Antibody Fv against an LprI family protein, change by change

Target, a lysozyme inhibitor LprI family protein from Nostocales (possibly one domain of it): MNVCTQLSYQNADQKLNQVYQQLLPKLEKSRRQKLIFAQQAWIKFRDTSCEFEKSRYEQGSIVATVYLTCLEKTTKQRTQQLQEYLKPDP
Starting binder, an antibody Fv with its heavy and light chains: VH: EVQLVESGAEVKKPGSSVKVSCKASGGNFGNYAYSWVRQAPGQGLEWMGGIILLDDKTNYAQKFQGRVTITADRSTSTVYMELSGLRSEDTAVYYCARSSSYYLFTHLDLWGRGTLVTVSS VL: QSVLTQPPSASGTPGQRVTISCSGSSSNIGSYGVYWYQQLPGTAPKLLIYRGIIRPSGVPDRFSGSKSGTSASLAISGLRSEDEADYYCATWDDSTNSTVFGGGTKLTVL

Computed backbone of the complex, before any changes:
Amino acid sequence: MNVCTQLSYQNADQKLNQVYQQLLPKLEKSRRQKLIFAQQAWIKFRDTSCEFEKSRYEQGSIVATVYLTCLEKTTKQRTQQLQEYLKPDP
Amino acid sequence: EVQLVESGAEVKKPGSSVKVSCKASGGNFGNYAYSWVRQAPGQGLEWMGGIILLDDKTNYAQKFQGRVTITADRSTSTVYMELSGLRSEDTAVYYCARSSSYYLFTHLDLWGRGTLVTVSS
Amino acid sequence: QSVLTQPPSASGTPGQRVTISCSGSSSNIGSYGVYWYQQLPGTAPKLLIYRGIIRPSGVPDRFSGSKSGTSASLAISGLRSEDEADYYCATWDDSTNSTVFGGGTKLTVL
């Protein structure tokens, strides 16, 4: 397994958690519950989507790299989505 | 350093209840999910239930529905698990665990040392 | 009964590679990343692998995880006597709306 690829995903995951922790307390309680449900659905989407990407390959090291890269990409995309909610309204 | 510290060991009679506490050190207590996991002597790990503190949402394993209640006190950074109608098979070590996955009861990255609850007559 | 099925025991000699399997279904391993916990004798469980393949800081790289379909595997290479422990797989299960553990595998290092 590629150590650099694992670290890249871990950094992306850490950033997502930071944004989530900044965002959630700023929301009213009913909106917090909706975000929690959305994150739960997003985790299932991420995990199954990355299994789909991984399924093109059967060889060891490439499989791990494809999976981690997919996790990183989807996590960065989700972070961007959540960051939009931190922006003040115009 | 973040730690989870469960309350001390207890000896209980059948039919009674036990309430175990789990005090978390460190910040962001209310942003996490917490689980209770038990282990009978010589047996495997068994998830009992958990609480997502951000919305006070609890989930209980079907085996414990109606007997277990998980609550929290944010002012003391403490999670509680109460188990009623105790039987001898409830003798176990009870662990609290924190989830880094704030919205599911997986990714249990921080565990308490556990507390023994003994149910005997 | 465990929702996730693990062999009750496994063994190896120092330096060997050993694998521990975990079988589930589409409602659990097929839908969510798998977590592995190590429980040394007399201690609390410790997170060993998360999302099927990622090691937390401080976990040696001789521990690795894999997942295919509804099954997952933990591999331990370069087996050491300190690896003698109970190992549990776990994940979320949609059908029971709960975290589920495997029954555990006692690893003996001969």

The site is a helical surface on the target. It mixes greasy and aromatic residues (Tyr20, Leu24, Ile36, Phe37, Ile43, Tyr67, Leu68) with polar ones (Gln10, Asn17, Gln21) and several basic ones (Lys44, Arg46, Arg32). I prefix binder residues with H: or L: for the heavy or light chain, numbered straight along each chain; residues without a prefix belong to the target. At the start, the heavy chain covers the stretch from Asn17 to Ile43 with CDR-H2 and CDR-H3, while the light chain covers Gln6, Tyr9, Lys44 to Lys54 and Tyr67 to Leu68. Everything below, structures and verdicts alike, is computed, and no bench experiment stands behind it.

1. The first mutant changes L:tyrosine 50 to phenylalanine, at a framework position beside CDR-L2. This change within the binding region is predicted to disfavor binding to the target, so the starting design remains the current lead. L:Tyr50 hydrogen-bonds to Gln10. Phenylalanine keeps the ring but has no hydroxyl, and the model can't place it reliably. The likely cost is that lost polar partner for Gln10.

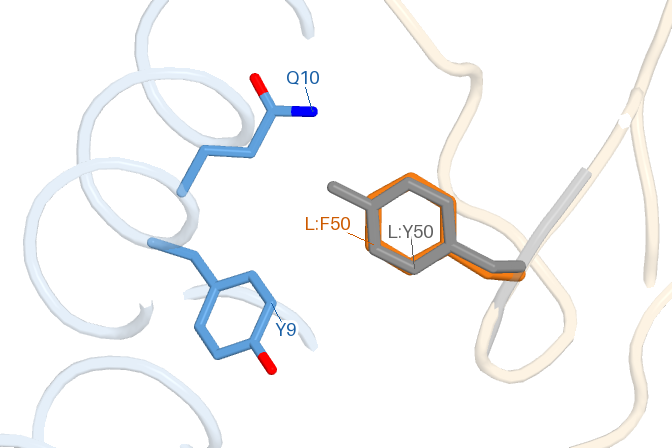
L:tyrosine 50 to phenylalanine near Tyr9 and Gln10, with the old side chain gray, the new one orange and the target's residues blue. Here and below, any dashes link polar atoms that lie close in one sampled model; only those that persist from model to model count as bonds in the text.

2. This mutant changes H:asparagine 31 to proline, in CDR-H1. Carrying it, the binder is predicted to bind better than the starting design, and it becomes the current lead. H:Asn31 only grazes Gln21, whereas H:Pro31 sits firmly against it. In exchange, H:Tyr102 loses its packing and hydrogen bond to Gln21 in this model. Proline's compact, nonpolar surface may suit the spot better, though the contacts alone are a mixed account.

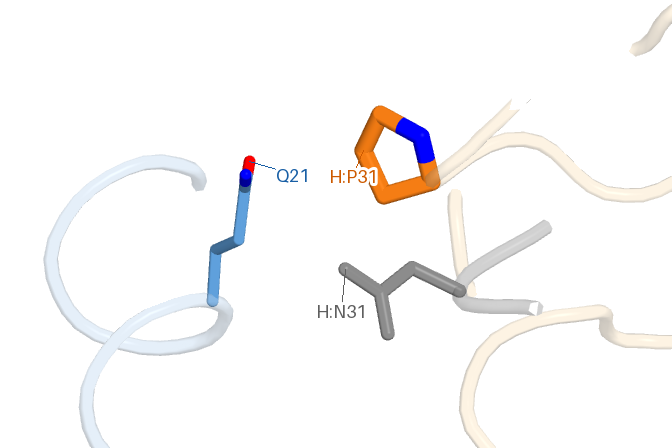
H:asparagine 31 to proline beside the target's Gln21.

3. Here L:tyrosine 50 changes to isoleucine. Against the target, that is predicted to make for a worse binder, and the H:Pro31 design stays the current lead. The hydrogen bond to Gln10 disappears and the isoleucine finds no lasting contact of its own. Like phenylalanine, isoleucine can't hydrogen-bond through its side chain, which fits the idea that Gln10 wants a polar partner.

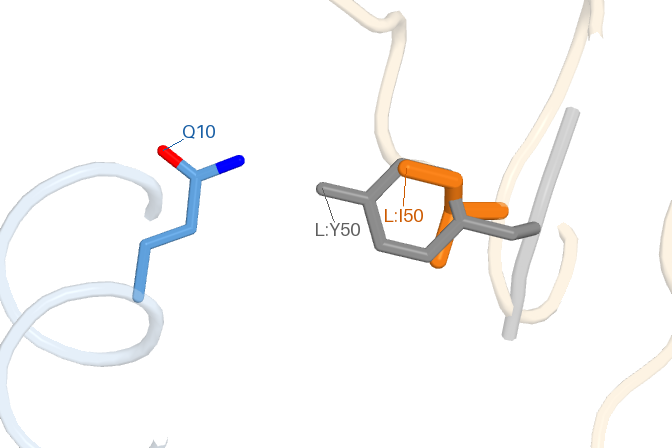
L:tyrosine 50 to isoleucine beside the target's Gln10.

4. Three changes come together: H:leucine 54 to methionine (CDR-H2), H:serine 101 to isoleucine (CDR-H3) and L:arginine 51 to histidine (CDR-L2). This mutant binds the target worse, probably, by the prediction, and the current lead stands. H:Leu54 rests on Tyr20 and Leu24; H:Met54 shifts to Leu24, Pro25 and Arg32. H:Ile101 gains Tyr20 and Leu24, where the serine had only a slight touch on Ile43. L:Arg51 bonds to Tyr9 with its positive charge near Arg46; L:His51 bonds to both. H:Asp55 also gains a salt bridge with Arg32, but it leaves Ile36, H:Lys57 leaves Phe37 and H:Tyr103 leaves Tyr20. Those losses may outweigh the gains, but the trio can't be untangled.

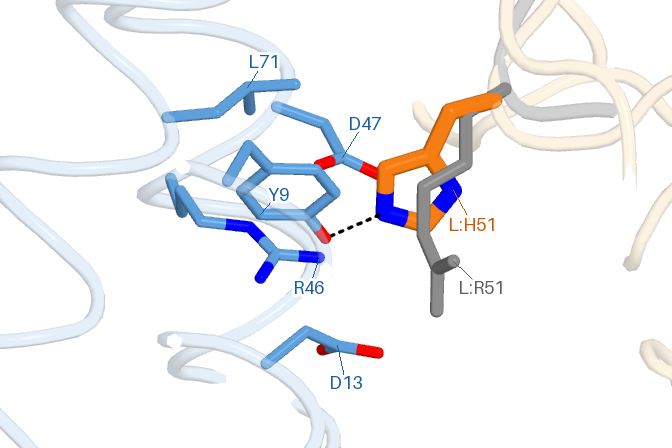
L:arginine 51 to histidine, with the target's Tyr9, Asp13, Arg46, Asp47 and Leu71.

5. This mutant changes L:serine 31 to tyrosine, in CDR-L1. The change is predicted to disfavor binding strongly, and the current lead is kept. L:Ser31 is a small residue lying against Lys44. The tyrosine has no dependable position in the model, so there are no new contacts to read. Its much larger side chain may simply be too big for this spot.

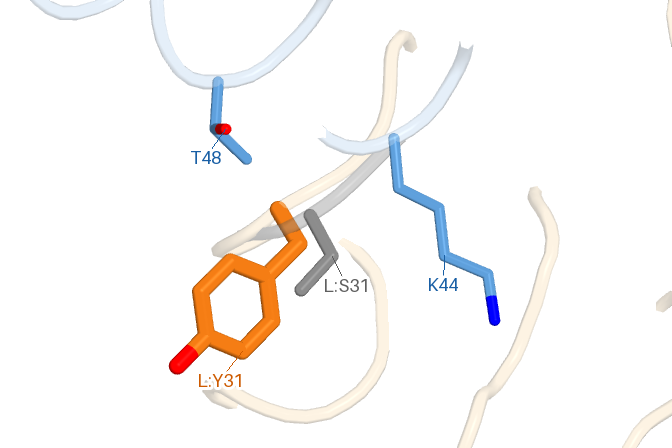
L:serine 31 to tyrosine near the target's Lys44 and Thr48.

6. Now L:isoleucine 53 changes to phenylalanine, in CDR-L2. Carrying it, the binder is predicted to bind worse than the current lead, which stays in place. L:Ile53 nestles against Ala64, Tyr67 and Leu68. The phenylalanine holds on to Ala64 and Tyr67 but loses Leu68. Both side chains are greasy, so size or shape seems the likelier problem than polarity.

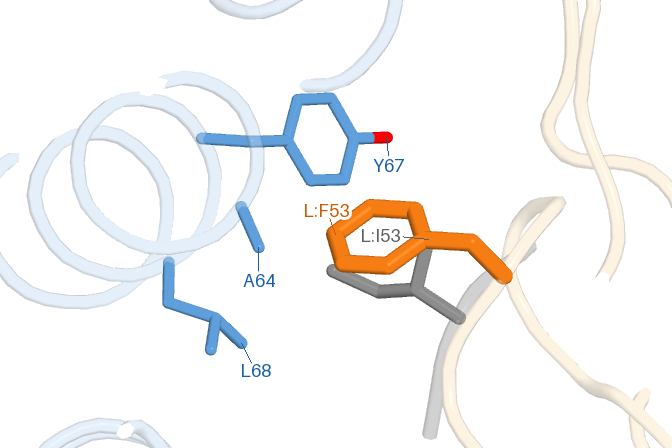
L:isoleucine 53 to phenylalanine among the target's Ala64, Tyr67 and Leu68.

7. The change is H:lysine 57 to leucine, in CDR-H2. Against the target, it is predicted to make for a better binder, and it joins H:Pro31 in the new current lead. Both side chains lie against Phe37, but leucine does so without a charge, which probably suits an aromatic neighbor better. H:Tyr103 also picks up a hydrogen bond to Asn17.

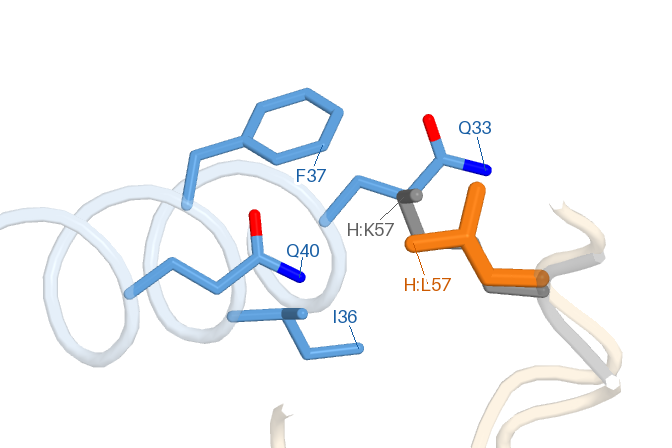
H:lysine 57 to leucine near the target's Gln33, Ile36, Phe37 and Gln40.

8. Three heavy-chain changes arrive at once: H:aspartate 55 to glutamate and H:leucine 57 to phenylalanine in CDR-H2, and H:tyrosine 103 to arginine in CDR-H3. This mutant binds the target far worse, probably, by the prediction, so the current lead holds. H:Glu55 loses the aspartate's hydrogen bond to Gln33, keeps Ile36 and adds Leu24 and Arg32. H:Phe57 still meets Phe37. H:Tyr103 touches Tyr20, Gln39 and Ile43 and bonds to Asn17, with a backbone hydrogen bond to Gln40; H:Arg103 swaps all that for a salt bridge with Asp13. H:Tyr102 shifts toward Asp13 and Leu16 as well. Losing the tyrosine's broad contact looks costly, but the share of each change is unknown.

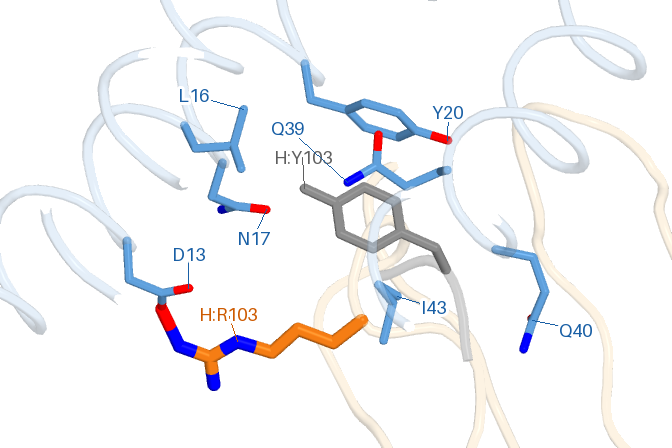
H:tyrosine 103 to arginine, with the target's Asp13, Leu16, Asn17, Tyr20, Gln39, Gln40 and Ile43.

9. This mutant combines H:tyrosine 102 to serine (CDR-H3), L:glycine 33 to histidine (CDR-L1) and L:isoleucine 54 to histidine (CDR-L2). Together the changes are predicted to disfavor binding strongly, and the current lead is unchanged. H:Tyr102 covers Asn17, Tyr20 and Gln21 and hydrogen-bonds to Gln21. L:Gly33 gives a backbone hydrogen bond to Asp47, and L:Ile54 sits among Gln6, Tyr9 and Leu68. None of the three replacements is placed with confidence, so the model doesn't show which one does the harm.

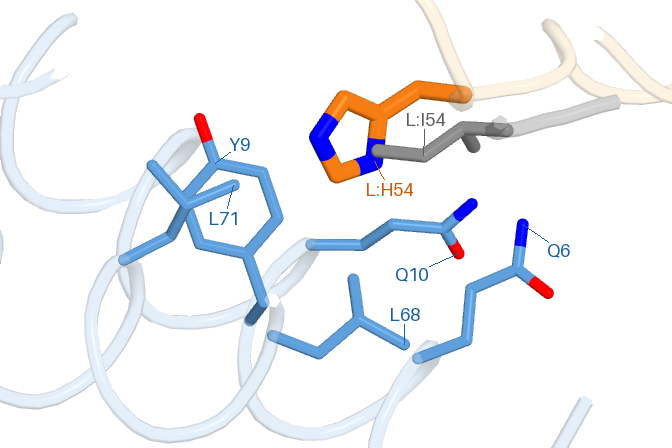
L:isoleucine 54 to histidine near the target's Gln6, Tyr9, Gln10, Leu68 and Leu71.

10. Another trio: H:tyrosine 103 to tryptophan, L:serine 31 to asparagine and L:isoleucine 54 to valine. Carrying them, the binder is predicted to bind far worse than the current lead, which remains. H:Trp103 keeps Tyr20, Gln39, Ile43 and the backbone bond to Gln40, but loses the hydrogen bond to Asn17. L:Asn31 still lies on Lys44. The smaller L:Val54 keeps Gln6 but gives up Tyr9 and Leu68, and L:Tyr32 leaves Ile43. L:Arg51 does gain a salt bridge with Asp47. The losses fit the direction of the result, but don't assign it to one change.

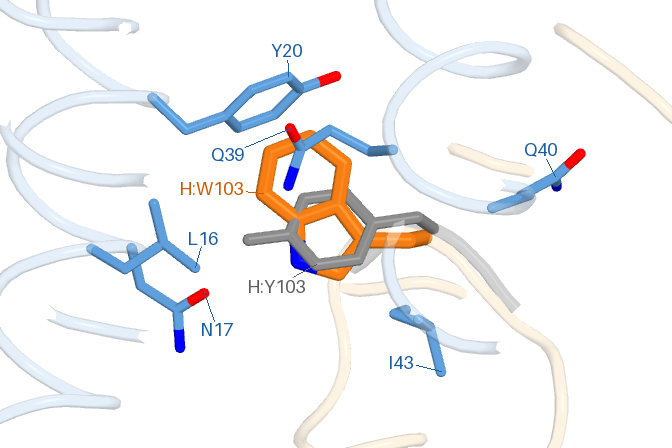
H:tyrosine 103 to tryptophan, with the target's Leu16, Asn17, Tyr20, Gln39, Gln40 and Ile43.

11. L:aspartate 94 changes to threonine, in CDR-L3. Against the target, this is predicted to make for a worse binder, and the current lead stays. L:Asp94 forms a salt bridge with Lys44; the uncharged threonine makes no lasting contact. A backbone hydrogen bond from L:Lys67 to Lys54 goes too. The missing negative charge opposite Lys44 is the likely reason.

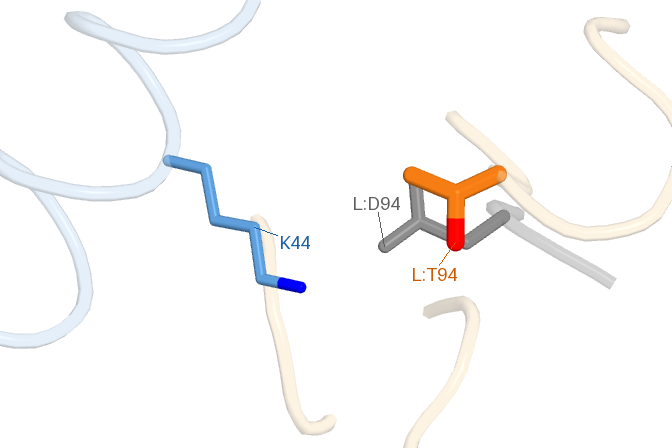
L:aspartate 94 to threonine beside the target's Lys44.

12. H:tyrosine 103 changes to isoleucine, this time alone. The mutant binds the target far worse, probably, by the prediction, and the current lead stays. Isoleucine still reaches Tyr20, Gln39, Gln40 and Ile43 and keeps the backbone bond to Gln40, but it can't supply the hydrogen bond to Asn17. On the light chain, L:Ser31 leaves Lys44 and L:Tyr32 leaves Ile43. Losing both the ring and the hydroxyl probably matters here.

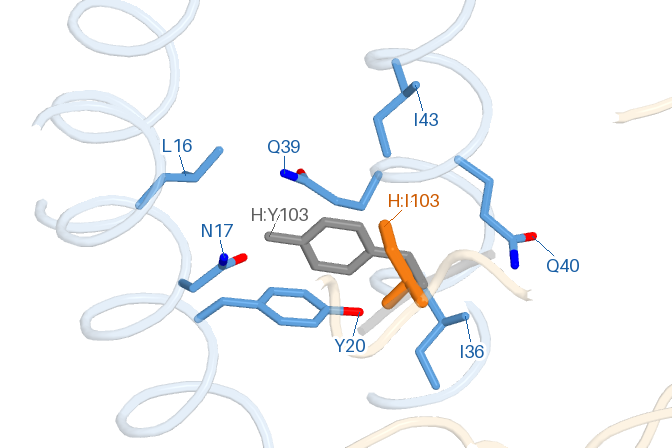
H:tyrosine 103 to isoleucine, with the target's Leu16, Asn17, Tyr20, Ile36, Gln39, Gln40 and Ile43.

13. H:tyrosine 102 changes to serine, now on its own. The change is predicted to disfavor binding, and the current lead is kept. Serine retains Tyr20 and a hydrogen bond to Gln21, but the packing on Asn17 and Gln21 is gone, as is H:Tyr103's bond to Asn17. Serine can stay polar but can't replace the area of an aromatic ring.

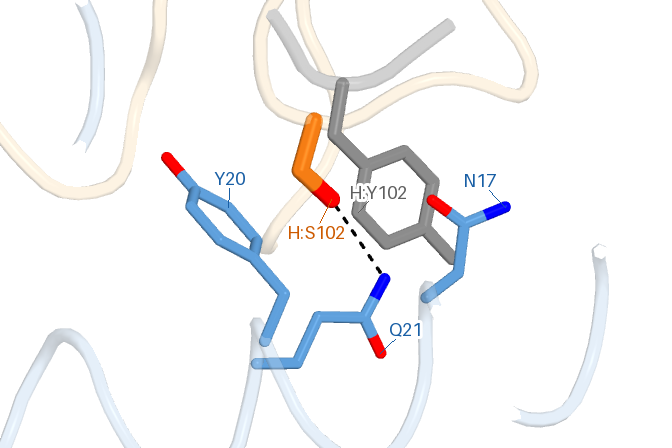
H:tyrosine 102 to serine near the target's Asn17, Tyr20 and Gln21.

14. L:isoleucine 53 changes to valine. Carrying it, the binder is predicted to bind about like the current lead, which therefore stays. Valine keeps Leu68 but loses Ala64 and Tyr67. It is still a compact, greasy side chain, which may be why the lost contacts show no clear cost.

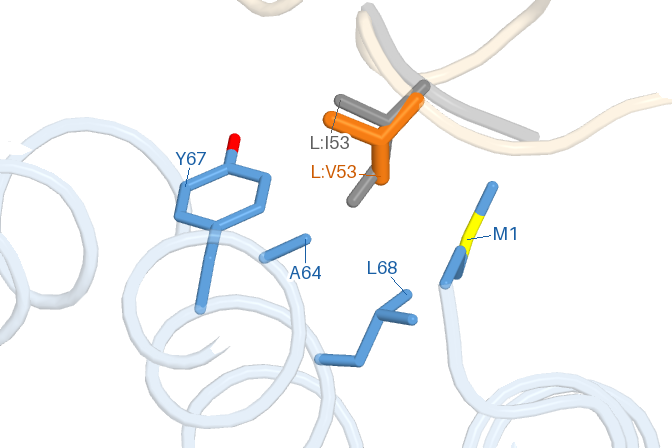
L:isoleucine 53 to valine near the target's Met1, Ala64, Tyr67 and Leu68.

15. L:arginine 51 changes to threonine. Against the target, it is predicted to make for a better binder, and the current lead now carries H:Pro31, H:Leu57 and L:Thr51. The arginine's hydrogen bond to Tyr9 is lost, and threonine only brushes Arg46, Tyr67 and Leu71. Fewer contacts yet a better verdict suggests that relief from two positive charges sitting close together counts for more.

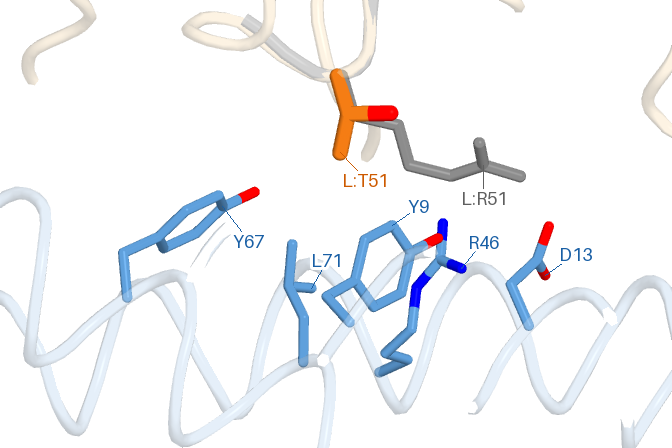
L:arginine 51 to threonine, with the target's Tyr9, Asp13, Arg46, Tyr67 and Leu71.

16. H:leucine 54 changes to proline. This mutant binds the target about equally, probably, by the prediction, so the current lead stays. The leucine's packing on Tyr20 and Leu24 shrinks to a light touch on Leu24 and Arg32. Meanwhile H:Asp55 gains a salt bridge with Arg32 and L:Thr51 settles on Tyr67, which may balance the loss.

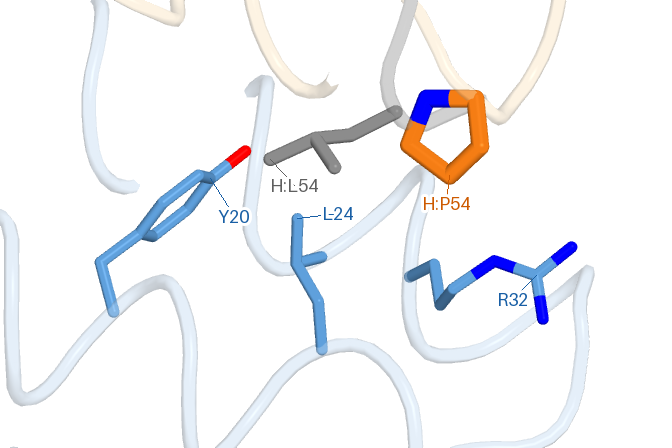
H:leucine 54 to proline near the target's Tyr20, Leu24 and Arg32.

17. Three changes together: H:leucine 54 to tyrosine, L:glycine 33 to alanine and L:glycine 52 to asparagine (CDR-L2). The combination is predicted to favor binding, and all three are carried into the current lead. H:Tyr54 trades Tyr20 for Pro25 and Arg32 while keeping Leu24. L:Ala33 keeps the backbone bond to Asp47. L:Gly52 has no lasting contact, but L:Asn52 hydrogen-bonds to Glu51 and Tyr67. H:Asp55 gains a salt bridge with Arg32, while L:Arg55 loses its backbone bond to Gln6 and L:Lys67 its salt bridge with Glu51. The added polar and aromatic contacts plausibly help, but no single change can claim the credit.

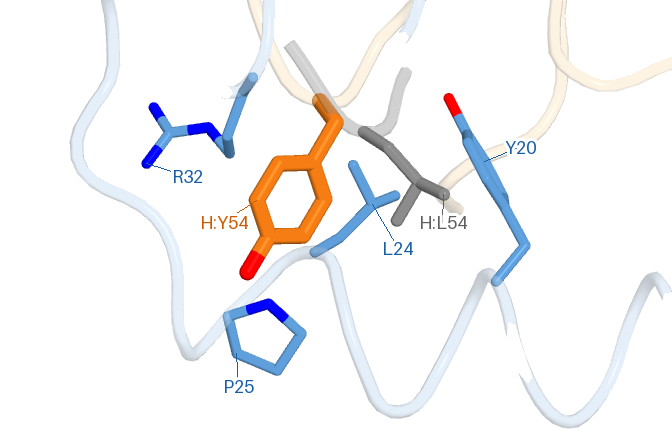
H:leucine 54 to tyrosine near the target's Tyr20, Leu24, Pro25 and Arg32.

That last mutant is the overall best, predicted to bind far better than the starting design. It carries H:Pro31, H:Tyr54, H:Leu57, L:Ala33, L:Thr51 and L:Asn52.

Final binder, heavy and light chains: VH: EVQLVESGAEVKKPGSSVKVSCKASGGNFGPYAYSWVRQAPGQGLEWMGGIILYDDLTNYAQKFQGRVTITADRSTSTVYMELSGLRSEDTAVYYCARSSSYYLFTHLDLWGRGTLVTVSS VL: QSVLTQPPSASGTPGQRVTISCSGSSSNIGSYAVYWYQQLPGTAPKLLIYTNIIRPSGVPDRFSGSKSGTSASLAISGLRSEDEADYYCATWDDSTNSTVFGGGTKLTVL

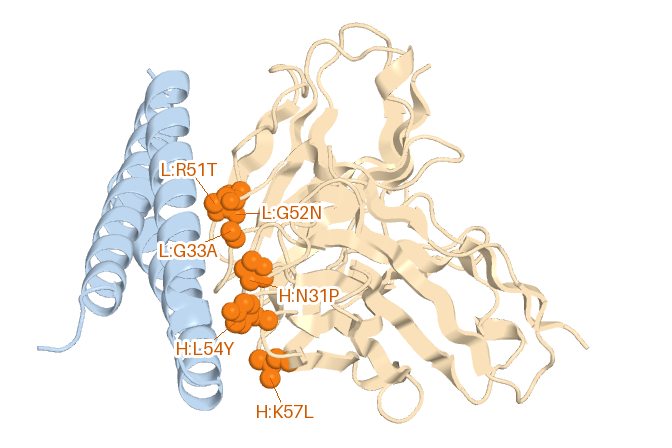
The whole final complex, with the target in pale blue, the binder in pale orange and the side chains that differ from the start as orange spheres.

So what does this target want? The predictions favor tyrosines at the center of CDR-H3. H:Tyr103 is the most sensitive: isoleucine alone is far worse, and tryptophan and arginine appear only in far worse combinations. H:Tyr102 needs its ring over Asn17, Tyr20 and Gln21. Around them, a nonpolar side chain suits H:57 against Phe37, and proline suits H:31 against Gln21. H:54 is more forgiving: proline matches leucine, and tyrosine is in a winning trio.

On the light chain, keep the hydroxyl of L:Tyr50 for Gln10 and the negative charge of L:Asp94 for Lys44. L:53 wants a compact greasy residue, isoleucine or valine, not phenylalanine. L:31 should stay small; tyrosine is far worse there, and asparagine is untested alone. Asparagine at L:52 and alanine at L:33 look promising, but only as part of that trio.

Above all, avoid placing a positive charge at L:51, close to Arg46, and don't trade the CDR-H3 tyrosines for side chains that lack their ring. Contact counting alone misleads here: L:Thr51 touches less than the arginine it replaces, yet is predicted to be better.